Engineer: The target is the bacterial 3-deoxy-D-manno-octulosonate 8-phosphate phosphatase KdsC: MQNILAKAARLKLLILDVDGVLTDGRLFFDNQGVEYKCFHARDGHGIKLLRQTGVEVAVISGRKSNSVALRMKNLGITHVYQGHENKIMAFEELIQTLAIDPVQAGHVGDDLLDLPIMSRVGLAIAVEDANFAVKQRAHWCTTLPGGQGAVREVCDLIMQAQGTFAGVLEGYLS

The starting design is a 65-residue minibinder: MTVAEKVQIFKEVYEQMFAQFGKNFSEEDKAEQMKKYAEQYEKFVERQKRRERRRRDRRDRRDRR

Co-folded model of the target and the binder:
Amino acid sequence: MQNILAKAARLKLLILDVDGVLTDGRLFFDNQGVEYKCFHARDGHGIKLLRQTGVEVAVISGRKSNSVALRMKNLGITHVYQGHENKIMAFEELIQTLAIDPVQAGHVGDDLLDLPIMSRVGLAIAVEDANFAVKQRAHWCTTLPGGQGAVREVCDLIMQAQGTFAGVLEGYLS
Amino acid sequence: MTVAEKVQIFKEVYEQMFAQFGKNFSEEDKAEQMKKYAEQYEKFVERQKRRERRRRDRRDRRDRR
């Protein structure tokens, strides 16, 4: 796992899975079949800060959920692909829409469904509690599990690698 | 908040990031991390000193009125 900061420095786009990455992977349903998601506030704050530095954030999820759509809208994320079991097609559309090279994309994943995108991006990241095969193929593994700050950790890593974290921190020290 | 206080917080936040991220870094990545820190630290300190000088100058002018 070499040159992680160099890989992060090139990023113009961070792509996130939802279940097991922005959440801890548990699914909550009520008696009407309404699905709930539990998102971590620190991940949301990290995403907002990262976007303010000019790195685009996108979501590609195999599941479809209104709570995901609402959360991403609240965070200002406009590139949301849901219901895509074949994540490669969504990935290809996304990089074409943004006119970026795959080497300028990062991905955070947790399970085997993520491997195709991870093999194509410039920085492939696994959350701490990801599937073993995913962790072995990732360039870097977070120290925090999915849904427990892993995405915040990634946002902070990218901002450090790009030299933008100091300016963000300074804004809070006035 | 004083320049010294801001600088101390800056150092502490980066040290915690180093301890957290560095757990999974190679020695090459750790070296690059330290290089980026040094660059950002110098720029941060200089900006804080400049801002404090400007605040002091404004206060001094106000106190003479």

How does it sit?

Analyst: All structures and outcomes here are computed predictions, and real binding may differ. Two binder helices lie against the target. The first puts F21 against target W140, E153, D156 and L157, and F10 against target A166 and L169. The connecting loop rests F25 on target I4, L5, W140 and L157. The second helix runs from target N3 to E170, which forms salt bridges with binder R47 and R51. Each mutant is compared with the parent, the best design so far.

Engineer: What happens with F to K at position 21, N to V at 24 and Q to Y at 33?

Analyst: The mutant ranks far worse, with no reliable placement. Lysine puts a charge where a ring covered target W140 and L157, and valine lacks the amide suited to target C141's backbone. Either could matter, as could the tyrosine.

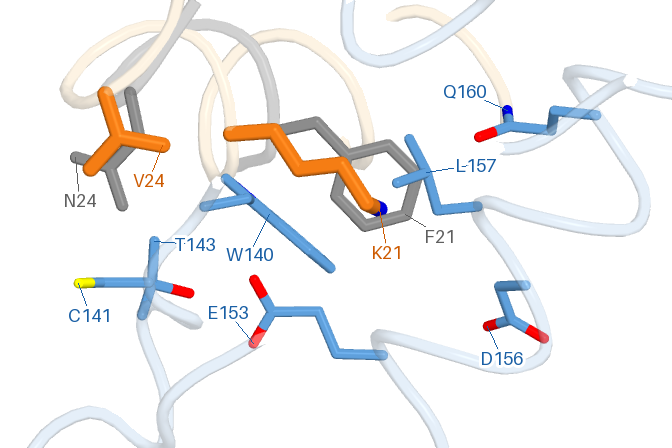
F to K at 21 and N to V at 24 near target W140, C141 and L157, with old side chains gray, new ones orange and target residues blue. In every panel, a dashed line is a polar contact in that particular model; the description keeps to bonds found in a majority of the models.

Engineer: And S to L at position 26, D to L at 29 and K to Y at 36?

Analyst: Predicted binding is much weaker, and the pose is uncertain. Binder D29 and K36 hydrogen-bonded to the target backbone at I4 and A161. Leucine's side chain cannot do that, which may contribute.

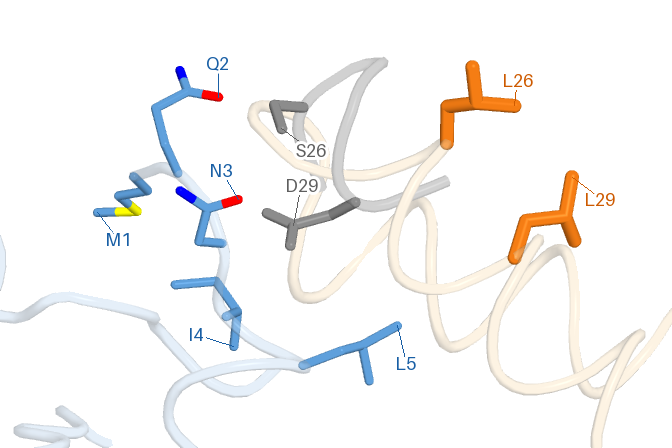
D to L at 29 and S to L at 26, overlaid on the parent's pose near target N3 and I4.

Engineer: What about D to N at position 29 with K to I at 36?

Analyst: The ranking hardly moves, so the parent stays. Asparagine keeps the hydrogen bond to target I4, suggesting that a charge is unnecessary there. Isoleucine trades the bond to target A161 for nonpolar contact with target L5.

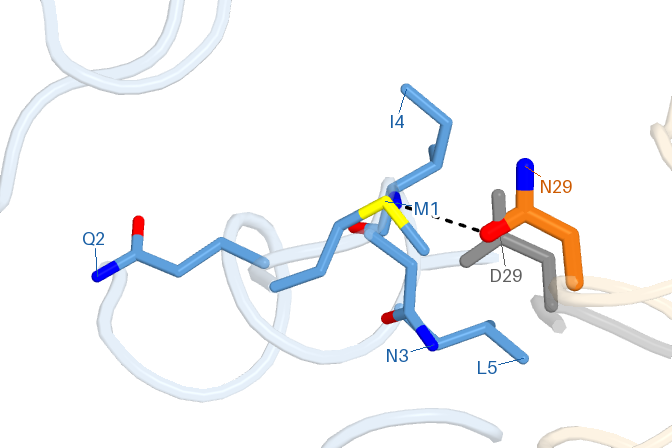
D to N at 29 beside target N3, I4 and L5.

Engineer: How about F to W at position 21 with K to I at 36?

Analyst: This comes out ahead in the prediction and becomes the parent. Tryptophan keeps phenylalanine's partners and reaches target Q160, which binder I36 and Y14 now also touch. The larger ring plausibly covers this patch more fully, though it is not tested alone.

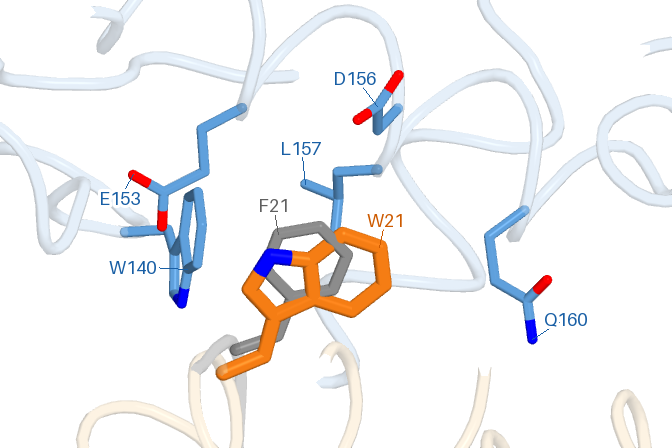
F to W at 21 among target W140, E153, D156, L157 and Q160.

Engineer: Now K to Y at position 6 and N to L at 24?

Analyst: It ranks far worse, without a dependable pose. Binder K6 lay against target L173, and N24 bonded to target C141's backbone. Both mutants that make position 24 nonpolar fare badly, but each carries other substitutions.

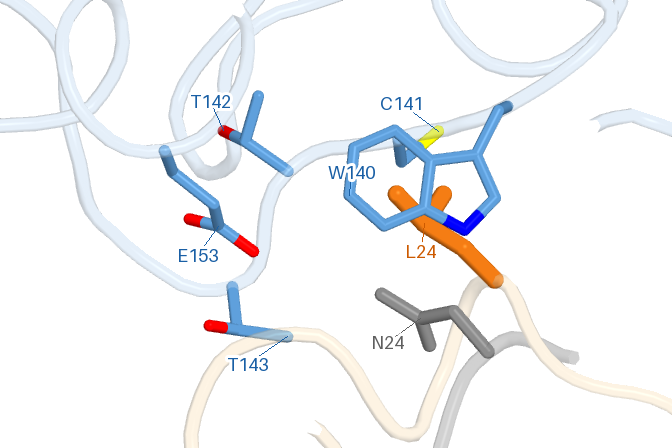
N to L at 24, overlaid on the parent's pose near target W140 and C141.

Engineer: What do F to K at position 25 and Q to L at 33 do?

Analyst: The mutant is predicted to bind far more weakly. Phenylalanine sat on target L5, W140 and L157, whereas lysine only grazes W140, C141 and T143. Leucine moves to target M1 from glutamine's faint contact with target L5 and Q160. A charge probably suits the greasy patch under position 25 poorly.

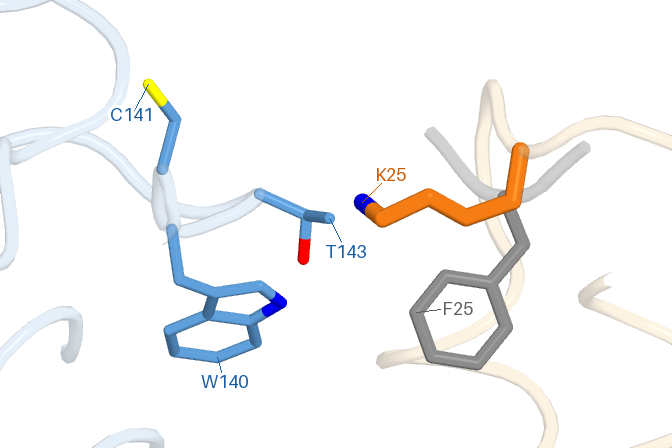
F to K at 25 near target W140, C141 and T143, with the parent overlaid on the new pose.

Engineer: And E to I at position 28, D to E at 29 and Q to M at 40?

Analyst: That falls far behind in the prediction, and no pose is trustworthy. Binder D29 bonded to the backbone of target I4 and L5, and longer glutamate may overshoot. The other substitutions could disturb contacts with target N3, G163 and A166.

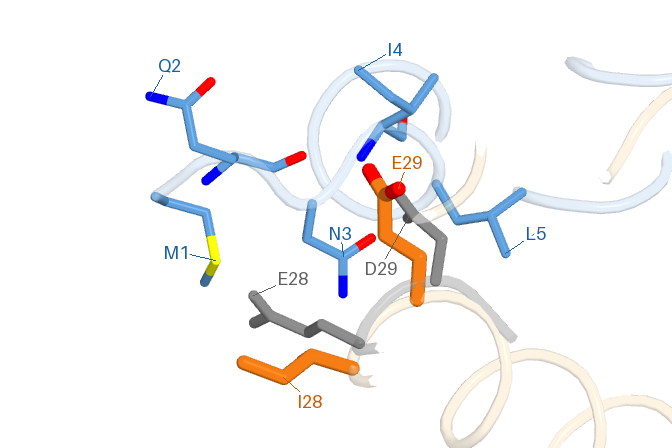
D to E at 29 and E to I at 28, overlaid on the parent's pose near target N3, I4 and L5.

Engineer: What of F to M at position 10 and Q to L at 20?

Analyst: Predicted binding is much weaker, with the placement unresolved. Methionine removes a ring from target A166, and leucine cannot repeat glutamine's hydrogen bond to target T143. Their effects cannot be separated.

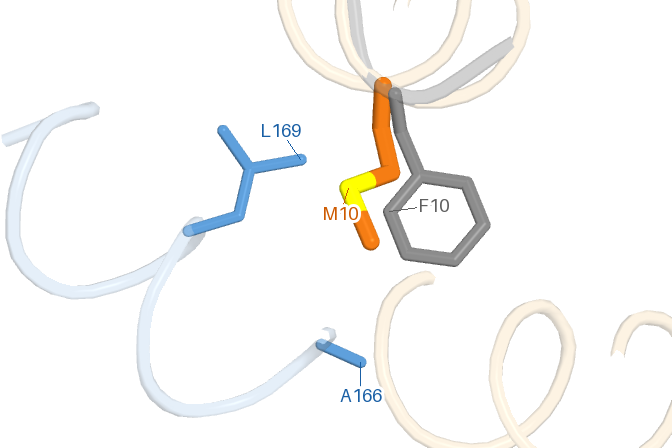
F to M at 10, overlaid on the parent's pose near target A166 and L169.

Engineer: How about M to I at position 1, E to R at 32 and F to M at 44?

Analyst: It ranks far worse and finds no convincing pose. Binder M1 and F44 both touched target L173, and E32 touched target L5. Reshaped packing or the reversed charge could be responsible.

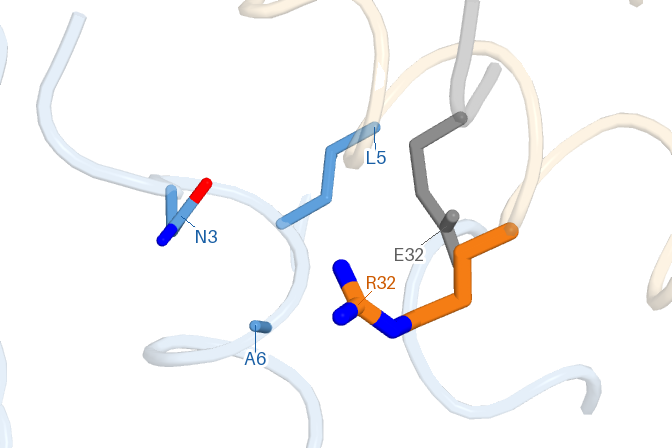
E to R at 32 near target N3, L5 and A6.

Engineer: And F to L at position 10 with I to L at 36?

Analyst: This comes out behind in the prediction. Binder L10 keeps target A166 and adds L169, while position 36 shifts from target Q160 to L5. Binder V13 loses target L169, and D29 loses its bond to target L5. Side-chain shape may matter even among hydrophobic residues.

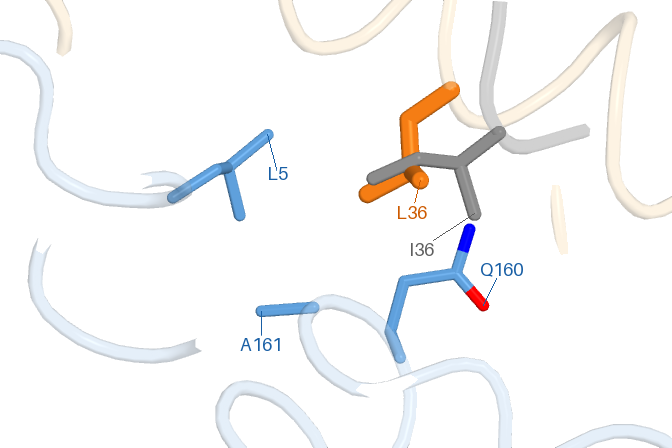
I to L at 36 near target L5, Q160 and A161.

Engineer: What about F to M at position 25 and Q to D at 40?

Analyst: Predicted binding is about level, and the parent stays. Methionine only brushes phenylalanine's partners, target L5, W140 and L157, but remains nonpolar, which may explain the tolerance. Aspartate keeps target A166 and loses G163.

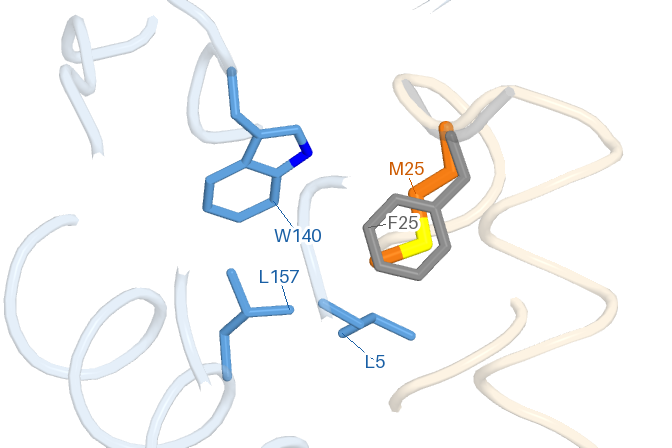
F to M at 25 near target L5, W140 and L157.

Engineer: Then I to V at position 9 and Q to R at 48?

Analyst: The mutant ranks far worse, with no settled placement. Valine has less reach toward target L173. Arginine might seem a match for target E170, glutamine's hydrogen-bond partner, but could crowd the binder arginines nearby.

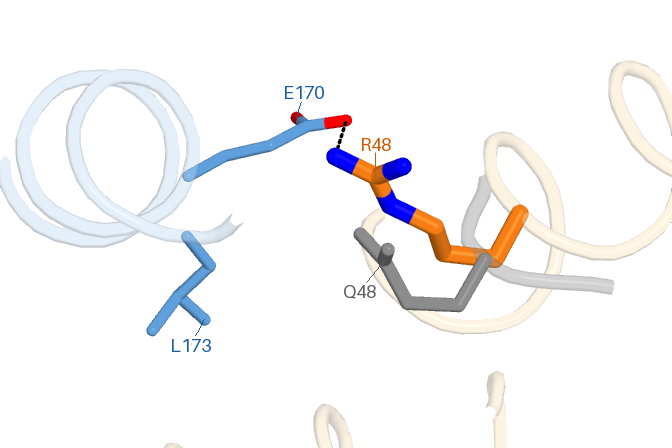
Q to R at 48 near target E170 and L173.

Engineer: And M to F at position 17 with F to H at 44?

Analyst: Predicted binding is far weaker, and the pose is unclear. A rigid ring may not fit where methionine lay against target Q160 and F165. Histidine is also more polar than the ring that rested on target E170 and L173.

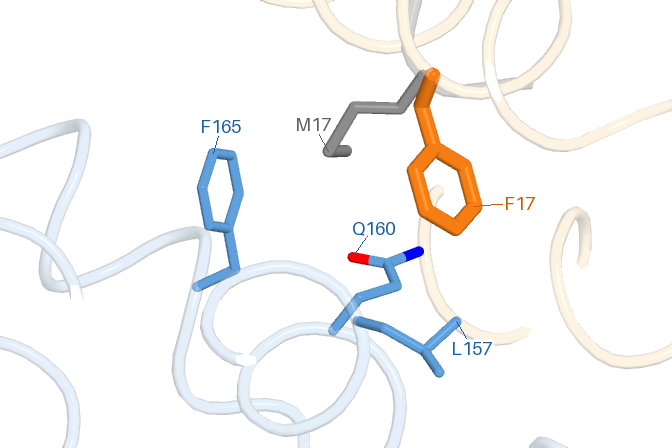
M to F at 17, overlaid on the parent's pose near target Q160 and F165.

Engineer: What about K to L at position 6, Q to Y at 40 and F to H at 44?

Analyst: It lands far behind in the prediction, without a credible pose. Tyrosine may be too bulky beside target G163 and A166, while the other substitutions alter residues touching target L173. Histidine is again suspect, though not isolated.

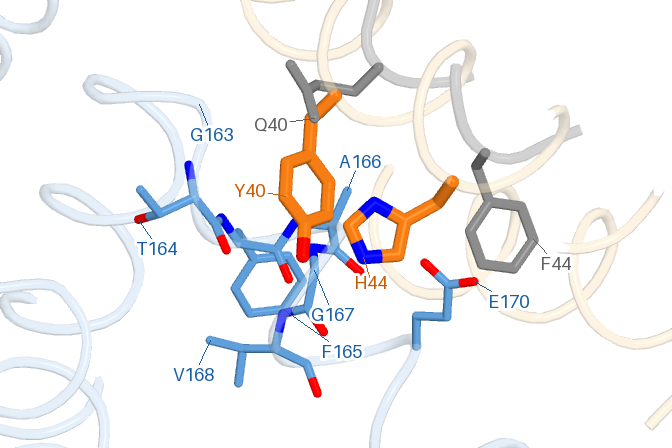
Q to Y at 40 and F to H at 44, overlaid on the parent's pose near target G163, A166 and E170.

Engineer: How do M to Q at position 17 and Q to L at 33 fare?

Analyst: This mutant is predicted to bind more tightly and becomes the parent. Glutamine keeps methionine's contact with target F165 and adds a hydrogen bond to target Q160. Leucine settles on target L5, which its predecessor only skimmed. Both look like good chemical matches, and leucine's success here points to lysine at 25 as the earlier problem.

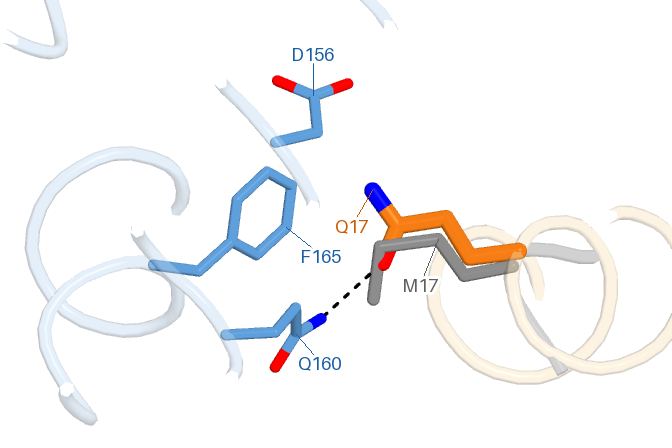
M to Q at 17 beside target D156, Q160 and F165.

Engineer: And K to E at position 6, Y to M at 14 and F to A at 44?

Analyst: It ranks far worse, and its placement is unreliable. Methionine lacks the hydroxyl that bonded to target Q160, alanine strips most of the side chain from target E170 and L173, and position 6 reverses charge. Any could contribute.

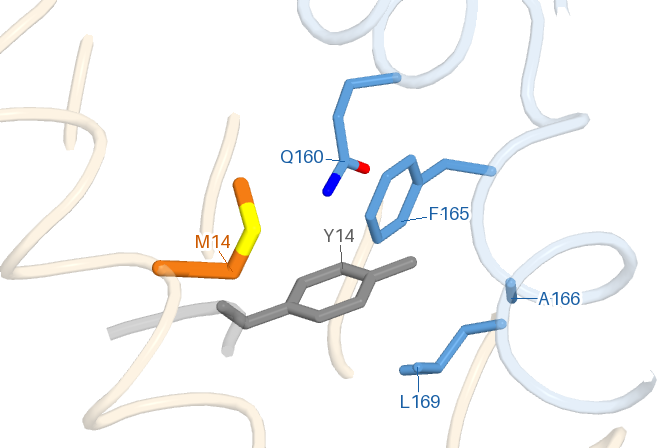
Y to M at 14, overlaid on the parent's pose near target Q160 and F165.

Engineer: What about F to M at position 25, Y to L at 37 and R to G at 61?

Analyst: Predicted binding is stronger, making this the parent. Leucine reaches target Q160, where tyrosine had no lasting contact, while binder Y14 lets go of Q160. Methionine keeps target I4 and W140 but loses L5 and L157. Position 61 stays off the interface. The leucine may help, but the credit cannot be divided.

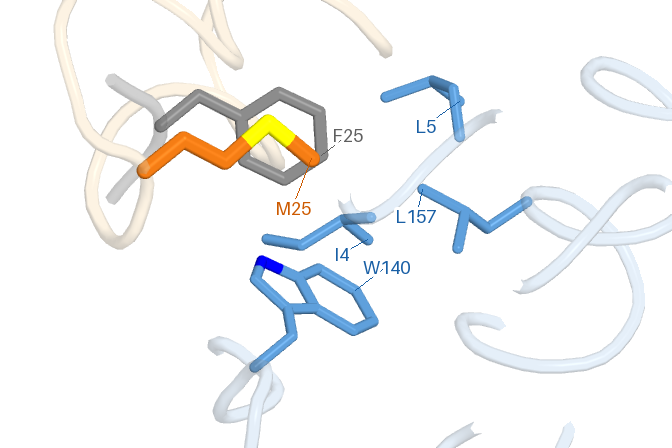
F to M at 25 near target I4, L5, W140 and L157.

Engineer: And V to I at position 13 with R to A at 55?

Analyst: The ranking is essentially unchanged, so the parent stays. Isoleucine keeps target F165 and adds L169, without evident benefit. Neither residue at 55 holds a target contact.

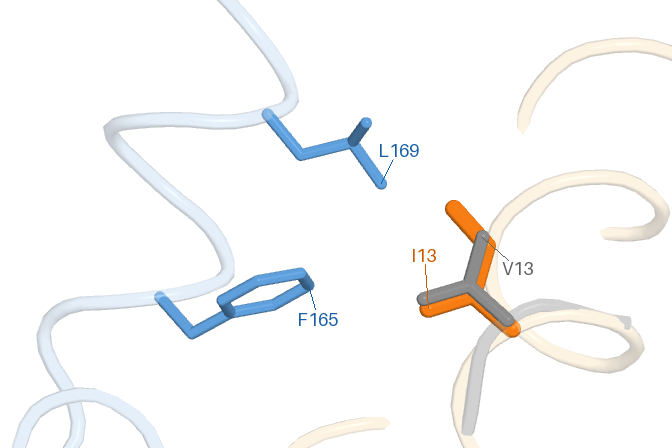
V to I at 13 beside target F165 and L169.

Engineer: How about L to F at position 37, Q to N at 40 and R to K at 51?

Analyst: It ranks about even, and the parent is kept. Phenylalanine still touches target Q160, and lysine preserves the salt bridge to target E170. Asparagine trades target G163 for hydrogen bonding to Q160, perhaps offset as binder Q17 and M25 lose some packing.

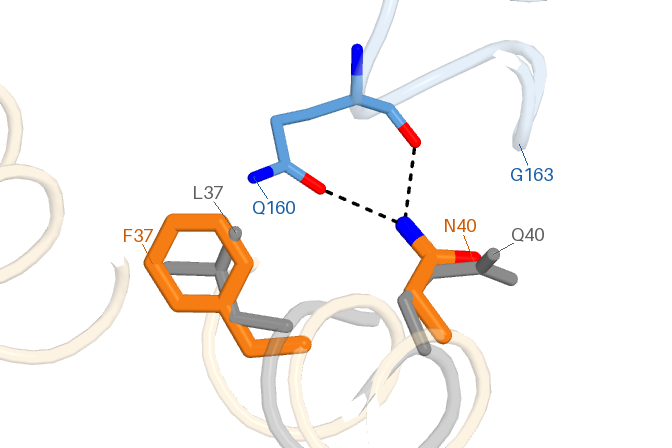
Q to N at 40 and L to F at 37 near target Q160 and G163.

Engineer: Which design is best overall?

Analyst: The one carrying Q17, W21, M25, L33, I36, L37 and G61. It ranks far better than the start, with a confidently predicted interface: MTVAEKVQIFKEVYEQQFAQWGKNMSEEDKAELMKILAEQYEKFVERQKRRERRRRDRRDGRDRR

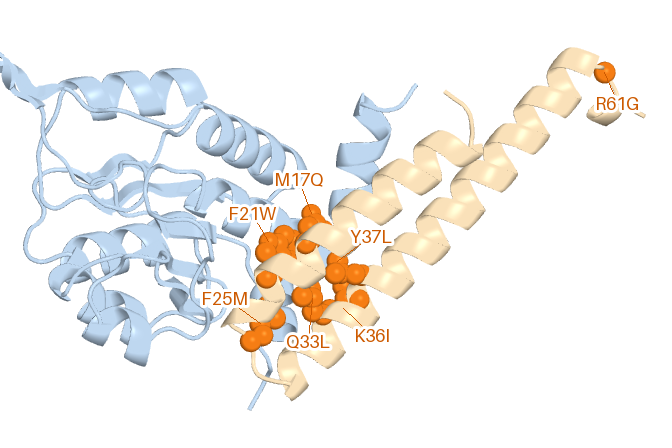
The final complex, with the target pale blue, the binder pale orange and side chains that differ from the start as orange spheres.

Engineer: What does this target want from a binder?

Analyst: The predictions favor tryptophan at binder position 21, spanning target W140 to Q160, and nonpolar side chains at 25, 33 and 36 around target I4 and L5. Target Q160 suits glutamine at 17 and leucine or phenylalanine at 37. The best design keeps phenylalanine at 10 and 44, hydrogen-bonding side chains at 20, 24 and 29, and R47, Q48 and R51 around target E170, with lysine tolerated at 51.

Since substitutions come in groups, the cautions are inferences: avoid lysine at 21 or 25, nonpolar replacements at 20, 24 or 29, bulky rings at 17 or 40, and loss of phenylalanine at 10 or 44.